Client: What surface of the target does this binder cover?

Consultant: Mainly a long, largely hydrophobic helical stretch, plus nearby strands and loops bearing arginines. The target is a CRP/FNR family transcriptional regulator, an anaerobic regulatory protein from Duganella.

Client: Here is the target sequence: MLPSTSAVPRSEPPGAGLPSTCRDCPTREHCLPAGLDPAELRSFEHTVARRQHLKRHERLYRRGTPLEHVFIVASGQIKAERPMPDGRPQVLGFYLPGQLLGLDALASHSYRCDAVALCDSTVCAISYAMLTSLIQQRSTLLLRFHALFGTELARQQNNMLLLGNAKAPQRLAAFLMDLATSHHAPAPPAPAFELRMSRDDIASHLGLALESVSRQLTQFRAAGLLEVQNRRIELLDADALQAIAISS

And the starting 91-residue minibinder: MSERQVRAIEGAMKDLFEFMGVLEDLTKATRKKYKGTEVAREIQKNFEEVKESMLRQLAFVVKVAEENGYEVEYNIKTATVRIRRKPGAKR

Folding the sequences together gives this model.
Amino acid sequence: MLPSTSAVPRSEPPGAGLPSTCRDCPTREHCLPAGLDPAELRSFEHTVARRQHLKRHERLYRRGTPLEHVFIVASGQIKAERPMPDGRPQVLGFYLPGQLLGLDALASHSYRCDAVALCDSTVCAISYAMLTSLIQQRSTLLLRFHALFGTELARQQNNMLLLGNAKAPQRLAAFLMDLATSHHAPAPPAPAFELRMSRDDIASHLGLALESVSRQLTQFRAAGLLEVQNRRIELLDADALQAIAISS
Amino acid sequence: MSERQVRAIEGAMKDLFEFMGVLEDLTKATRKKYKGTEVAREIQKNFEEVKESMLRQLAFVVKVAEENGYEVEYNIKTATVRIRRKPGAKR
Repeated sequence: MLPSTSAVPRSEPPGAGLPSTCRDCPTREHCLPAGLDPAELRSFEHTVARRQHLKRHERLYRRGTPLEHVFIVASGQIKAERPMPDGRPQVLGFYLPGQLLGLDALASHSYRCDAVALCDSTVCAISYAMLTSLIQQRSTLLLRFHALFGTELARQQNNMLLLGNAKAPQRLAAFLMDLATSHHAPAPPAPAFELRMSRDDIASHLGLALESVSRQLTQFRAAGLLEVQNRRIELLDADALQAIAISS
Repeated sequence: MSERQVRAIEGAMKDLFEFMGVLEDLTKATRKKYKGTEVAREIQKNFEEVKESMLRQLAFVVKVAEENGYEVEYNIKTATVRIRRKPGAKR
């Protein structure tokens, strides 16, 4: 049984929100500076302008703000979203610890979306000007940045495929399986995980009506594929759910 | 396909094209600076794989949109996308 159902009281360690250096950061090995030697890591640390805490619903940045920083999630979760003509924001993605935000600003030098905390979160604000200067001098960091940027491109490609091709059950199944493999997950999928985003956020992200998300979750429960307990998802038949995700 | 899905796809395509432009510029600069090294080979290979994946997915999305009665016009280099419902005329 995974600890996601634990009744043990949890106290957040005092340093969990604001690590003082990258060496002390709990996400270091999954982060942009992974693999740097100590001298390179010190150079990277000079690019960190600040580490900051966000409360749930607090904005990290707003659409249209000039590019100064890119951000790495140290703890918690952030969504990216932007306005749509119908007045409901389109959720572009969800960002977990170690993942890089703000890359949408690189082409136009201003952020193309809002970044909003889904829960208490901490982020590292990295000076983009200093980062670009450093990556031109250090091939290890350059390759890491290229890889993380490629990951963001893959996210954008997946958004196109989900929105353009898949039916509602396929979209939701694919999303749940992606979360199961991404939430600090081992490989294979985590048998249980928590949804930090609302069902409305999920619906927006997947291009579905809120009612469709709720209906599909109920149908997955009825079919014995998963259980839903408040915000907790327990996968009862991950293979069957995966089969739905990849069906045509 | 709903009008909201169409607008979301349009936005995702624009974002993807902009990201590809930035990645291409980074790749070219790296190949020039690290010419003849494994770094140059690795970054070029990674870029080619991402580009090839994007082109396949793009062709598929365009096909699906057209099957649902939409015309898709785009230019990757200028990151412009327009998806419009066909006027009801013969395809």

Consultant: All structures and effects on binding here come from computation, not experiment. Substitutions lie in the binder's first two helices, and the residues they touch are the target's.

Client: What does Gln57Lys do? In helix 2, the glutamine rests against Gln157 and Leu161.

Consultant: Predicted affinity rises, making this the best design so far and the base for what follows. Lysine keeps both contacts and adds a hydrogen bond to Asn158, probably thanks to its longer reach.

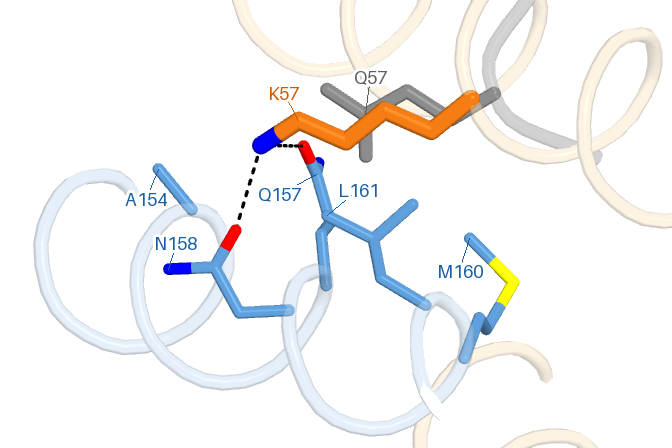
Gln57Lys, with the old side chain gray, the new one orange, and target residues, including Gln157, Asn158 and Leu161, blue. The close-ups each come from a single predicted structure, whose polar contacts are dashed; the text follows the consensus of the predictions, so the two can differ.

Client: And Leu23His? This helix 1 leucine lies against His146, Phe149 and Leu153.

Consultant: The predicted effect is negative. Histidine keeps Phe149 and Leu153 but loses His146, suggesting that its polar ring fits this patch poorly.

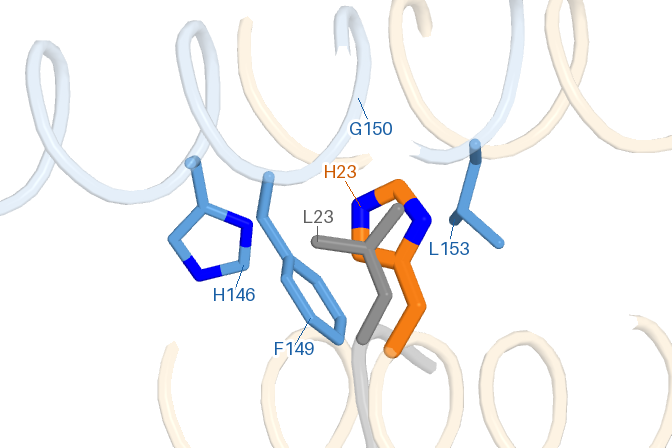
Leu23His beside target His146, Phe149 and Leu153.

Client: Glu18 in helix 1 touches Ala107 and forms a salt bridge with Arg112. What about Glu18Met?

Consultant: Predicted affinity holds steady. Methionine lies against both residues, so packing may compensate for the lost charge pair.

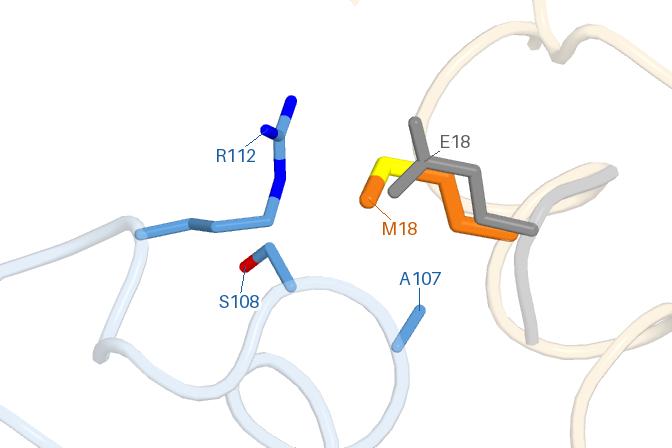
Glu18Met near target Ala107 and Arg112.

Client: What of Val61Trp, where the helix 2 valine meets Met160, Leu161 and Leu163?

Consultant: The predicted effect is neutral. Tryptophan trades Leu163 for Asn165, apparently gaining nothing from its bulk.

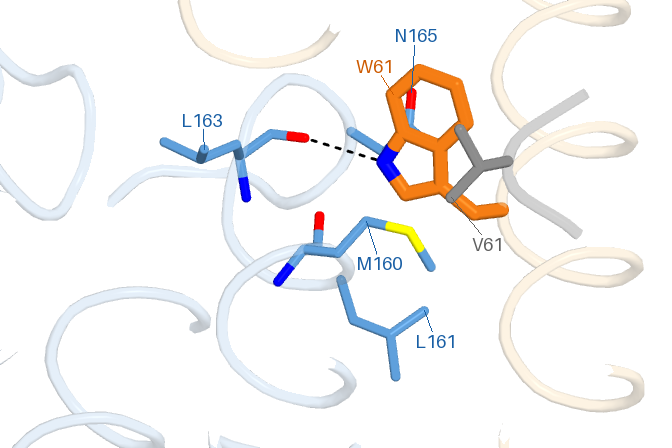
Val61Trp with target Met160, Leu161, Leu163 and Asn165.

Client: Glu67 in helix 2 only grazes Asn165. Does Glu67Arg matter?

Consultant: Predicted affinity hardly moves. Arginine finds no lasting partner, as seems reasonable at the rim of the interface.

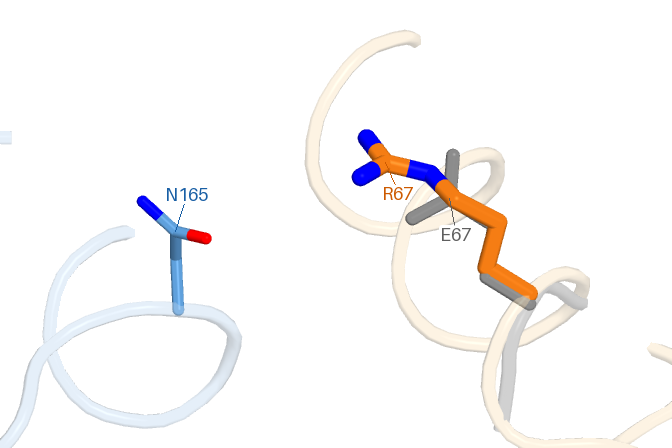
Glu67Arg near target Asn165.

Client: How about Ile9Trp? The helix 1 isoleucine contacts Leu162 and Leu163.

Consultant: There is little change in predicted affinity. Tryptophan instead lies on Gly164 and hydrogen-bonds to the Met160 backbone, perhaps an even exchange.

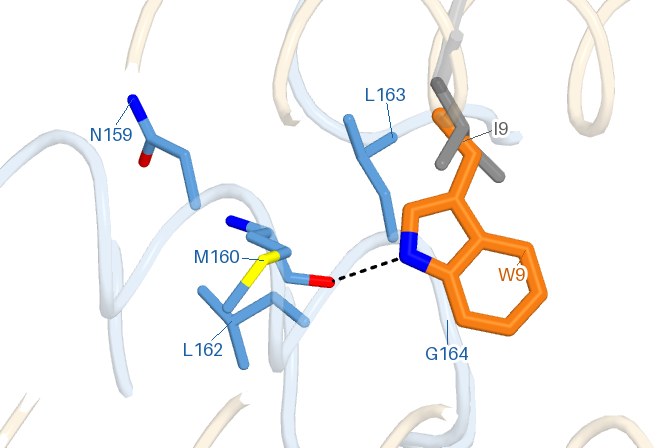
Ile9Trp among target Met160, Leu162, Leu163 and Gly164.

Client: Arg4 in helix 1 touches Met84, pairs with Asp86 and hydrogen-bonds to the backbone of Arg88 and Pro89. What happens with Arg4Glu?

Consultant: Predicted affinity stays about level. Glutamate settles against Gly207, Leu208 and Ala209 instead. These contacts, and relief from the like charge of target Arg88, may offset the lost bonds.

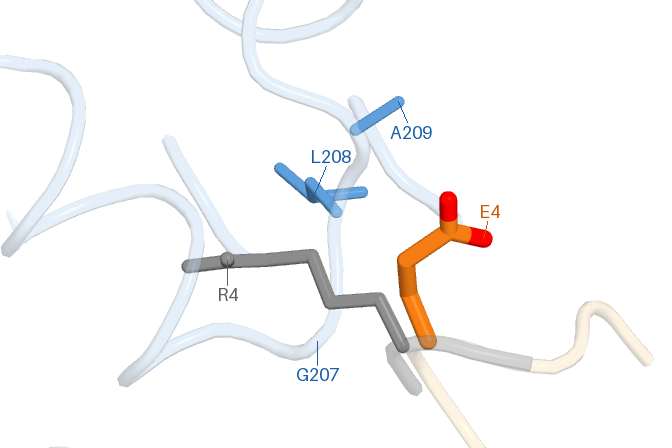
Arg4Glu near target Gly207, Leu208 and Ala209, with the old binder laid onto the new pose.

Client: Returning to the leucine on His146, Phe149 and Leu153, what does Leu23Lys do?

Consultant: Its predicted effect is neutral. Lysine hydrogen-bonds to His146 while touching Phe149 and Leu153, so its flexible hydrocarbon stem plausibly stands in for leucine.

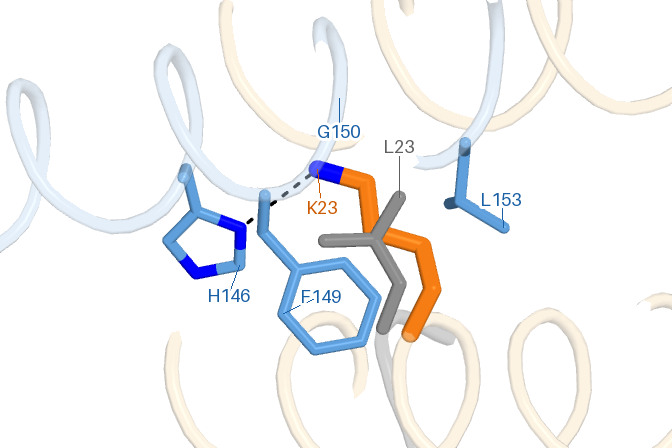
Leu23Lys beside target His146, Phe149 and Leu153.

Client: And Leu16Pro? This leucine, midway along helix 1, sits against Gln157 and Met160.

Consultant: Predicted affinity falls sharply. Proline touches Leu153 and Gln156 instead, and binder Arg4 loses its salt bridge to target Asp86. Lacking a backbone amide hydrogen, proline probably distorts the helix and displaces its beginning.

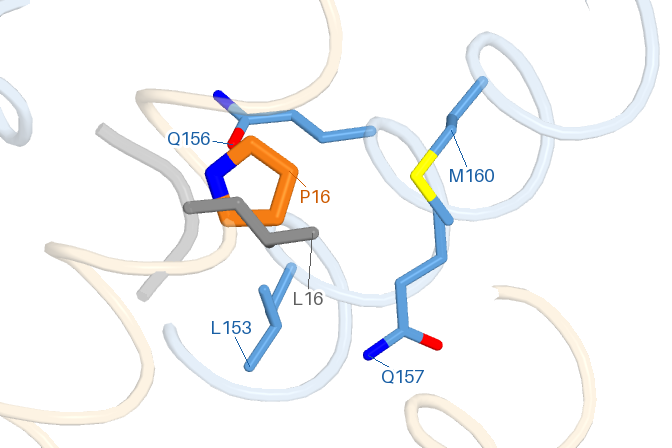
Leu16Pro with target Leu153, Gln156, Gln157 and Met160.

Client: Ala8 in helix 1 touches Gln90. How does Ala8Val fare?

Consultant: Predicted affinity is essentially unchanged. Valine also reaches Met84, so there seems to be room for a little more bulk, though no reward.

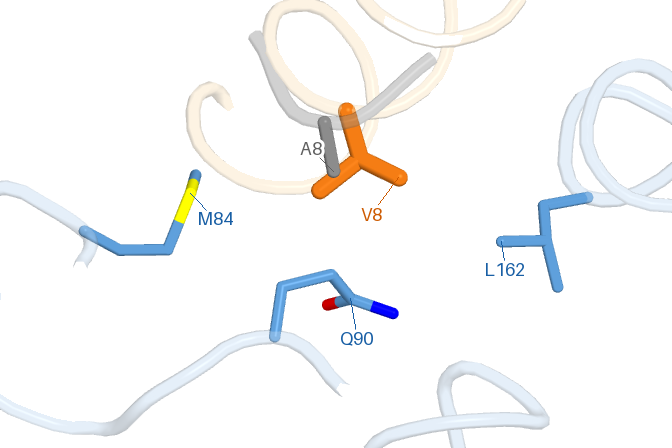
Ala8Val near target Met84 and Gln90.

Client: What about Leu26Phe, where the helix 1 leucine meets Phe145 and His146?

Consultant: The predicted effect is negligible. The ring keeps both and adds Ile135 and Leu142; the contacts don't explain why that brings no gain.

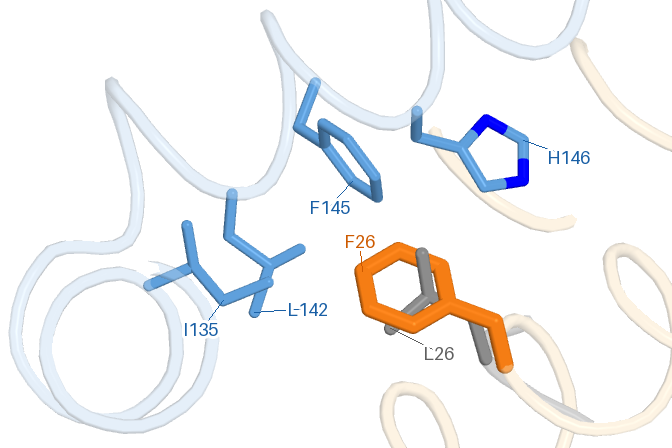
Leu26Phe among target Ile135, Leu142, Phe145 and His146.

Client: Leu58 in helix 2 leans on Met160. What follows from Leu58Arg?

Consultant: No real shift in predicted affinity. Arginine only brushes Met160, which suggests that this leucine's contact is dispensable.

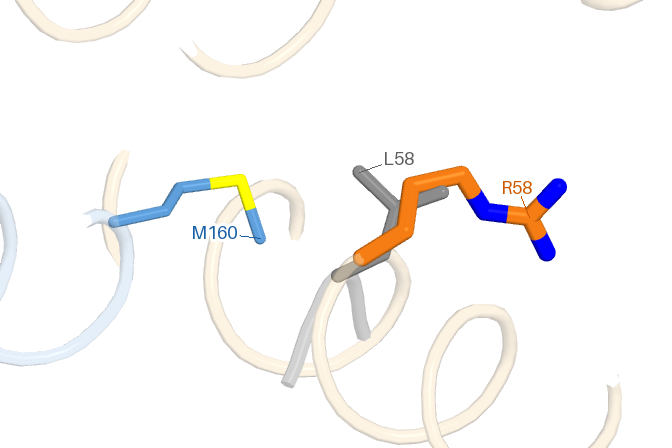
Leu58Arg beside target Met160.

Client: And Glu18Asp, shortening the glutamate that meets Ala107 and Arg112?

Consultant: Predicted affinity stays put. Aspartate retains the Ala107 contact and the Arg112 salt bridge, so the shorter reach appears sufficient.

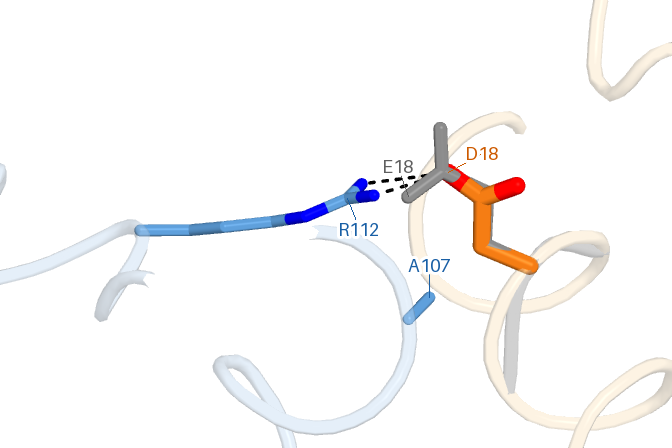
Glu18Asp near target Ala107 and Arg112.

Client: Ile43 in helix 2 contacts Leu143 and His146. What does Ile43Val do?

Consultant: The predicted effect is positive, and Val43 joins Lys57 in the best design so far. Valine touches only His146, but binder Asn46 gains a hydrogen bond to that histidine's backbone, and binder Ile9 and Ala12 reach target Gly164 and Met160, respectively. The smaller side chain may let the helices settle closer.

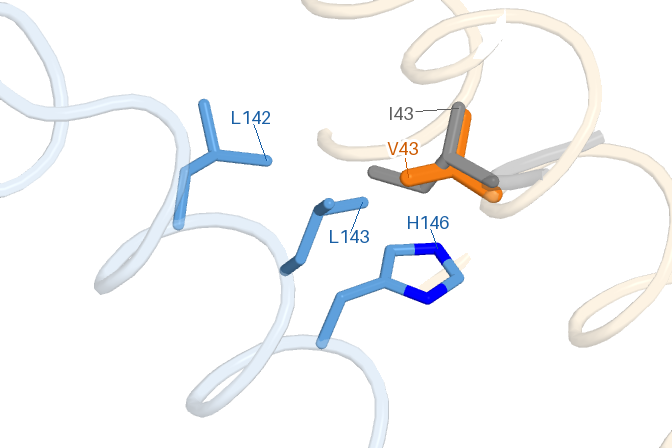
Ile43Val with target Leu142, Leu143 and His146.

Client: How about Phe60His? The helix 2 phenylalanine lies against Leu161 and Asn165.

Consultant: Predicted affinity roughly matches the best design so far. Histidine keeps only Leu161, implying that the Asn165 contact contributes little.

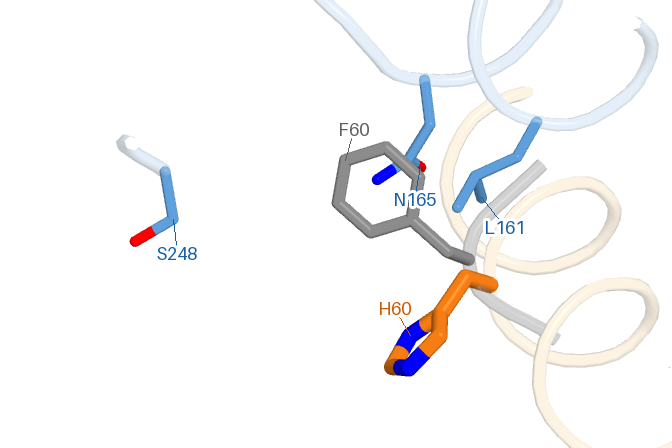
Phe60His near target Leu161 and Asn165.

Client: What does Leu23Phe do at the leucine facing His146, Phe149 and Leu153?

Consultant: It leaves predicted affinity about the same. Phenylalanine keeps those partners and adds Gly150. A ring evidently fits, so histidine's trouble more likely lies in its polarity combined with losing target His146.

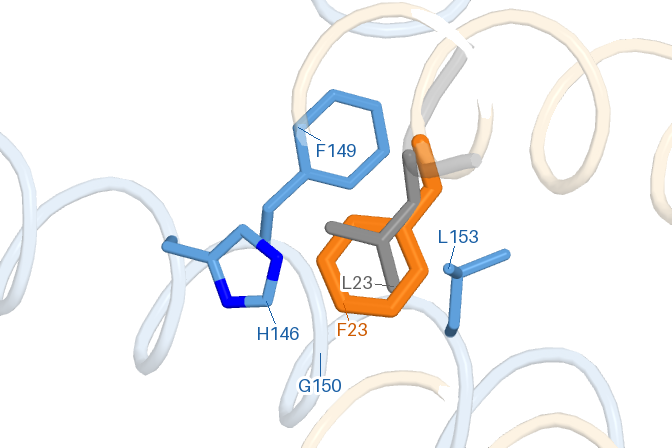
Leu23Phe beside target His146, Phe149, Gly150 and Leu153.

Client: Val39 in helix 2 sits on Ser139 and Leu143. What about Val39Phe?

Consultant: The predicted effect is strongly negative. Phenylalanine adds Leu142, but target His146 loses its contact with binder Leu23 and its hydrogen bond to binder Thr27, bonding to binder Thr30 instead. The ring may act as a wedge that shifts helix 1.

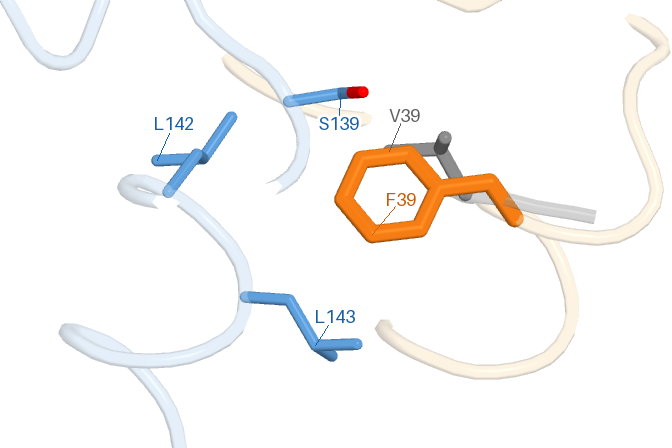
Val39Phe among target Ser139, Leu142 and Leu143.

Client: And Ile9Leu? That isoleucine now touches Leu163 and Gly164.

Consultant: Predicted affinity barely changes. Leucine keeps both and adds Met160. Taken with the tryptophan variant, this suggests a position tolerant of different hydrophobic shapes.

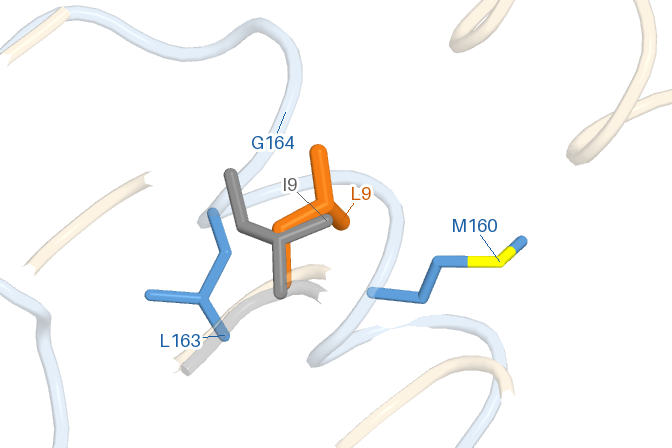
Ile9Leu with target Met160, Leu163 and Gly164.

Client: Which variant ranks highest overall?

Consultant: Gln57Lys + Ile43Val, with predicted affinity far above the start and a confidently modelled interface. Its sequence is: MSERQVRAIEGAMKDLFEFMGVLEDLTKATRKKYKGTEVAREVQKNFEEVKESMLRKLAFVVKVAEENGYEVEYNIKTATVRIRRKPGAKR

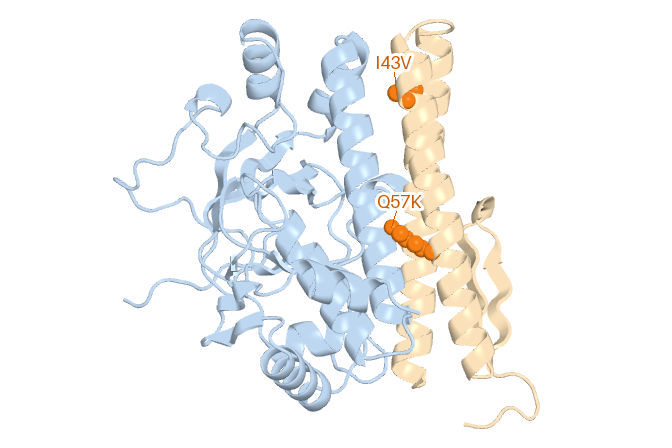
The whole final complex, target pale blue and binder pale orange, with the Gln57Lys + Ile43Val side chains as orange spheres.

Client: So what does this target want from a binder?

Consultant: The predictions favor an unbroken helix 1 laying hydrophobic side chains, binder Leu16, Phe19, Leu23 and Leu26, along the target's Phe145, Phe149, Leu153 and Met160. Binder position 23 accepts leucine, phenylalanine or lysine, all of which stay in touch with target His146. On helix 2, they favor compact valines at 39 and 43, and lysine at 57 reaching target Asn158.

Binder positions 4, 8, 9, 18, 26, 58, 60, 61 and 67 tolerate the substitutions tried, and extra contacts alone do not reliably raise predicted affinity. The predictions argue against proline at 16, histidine at 23 and a bulky ring at 39.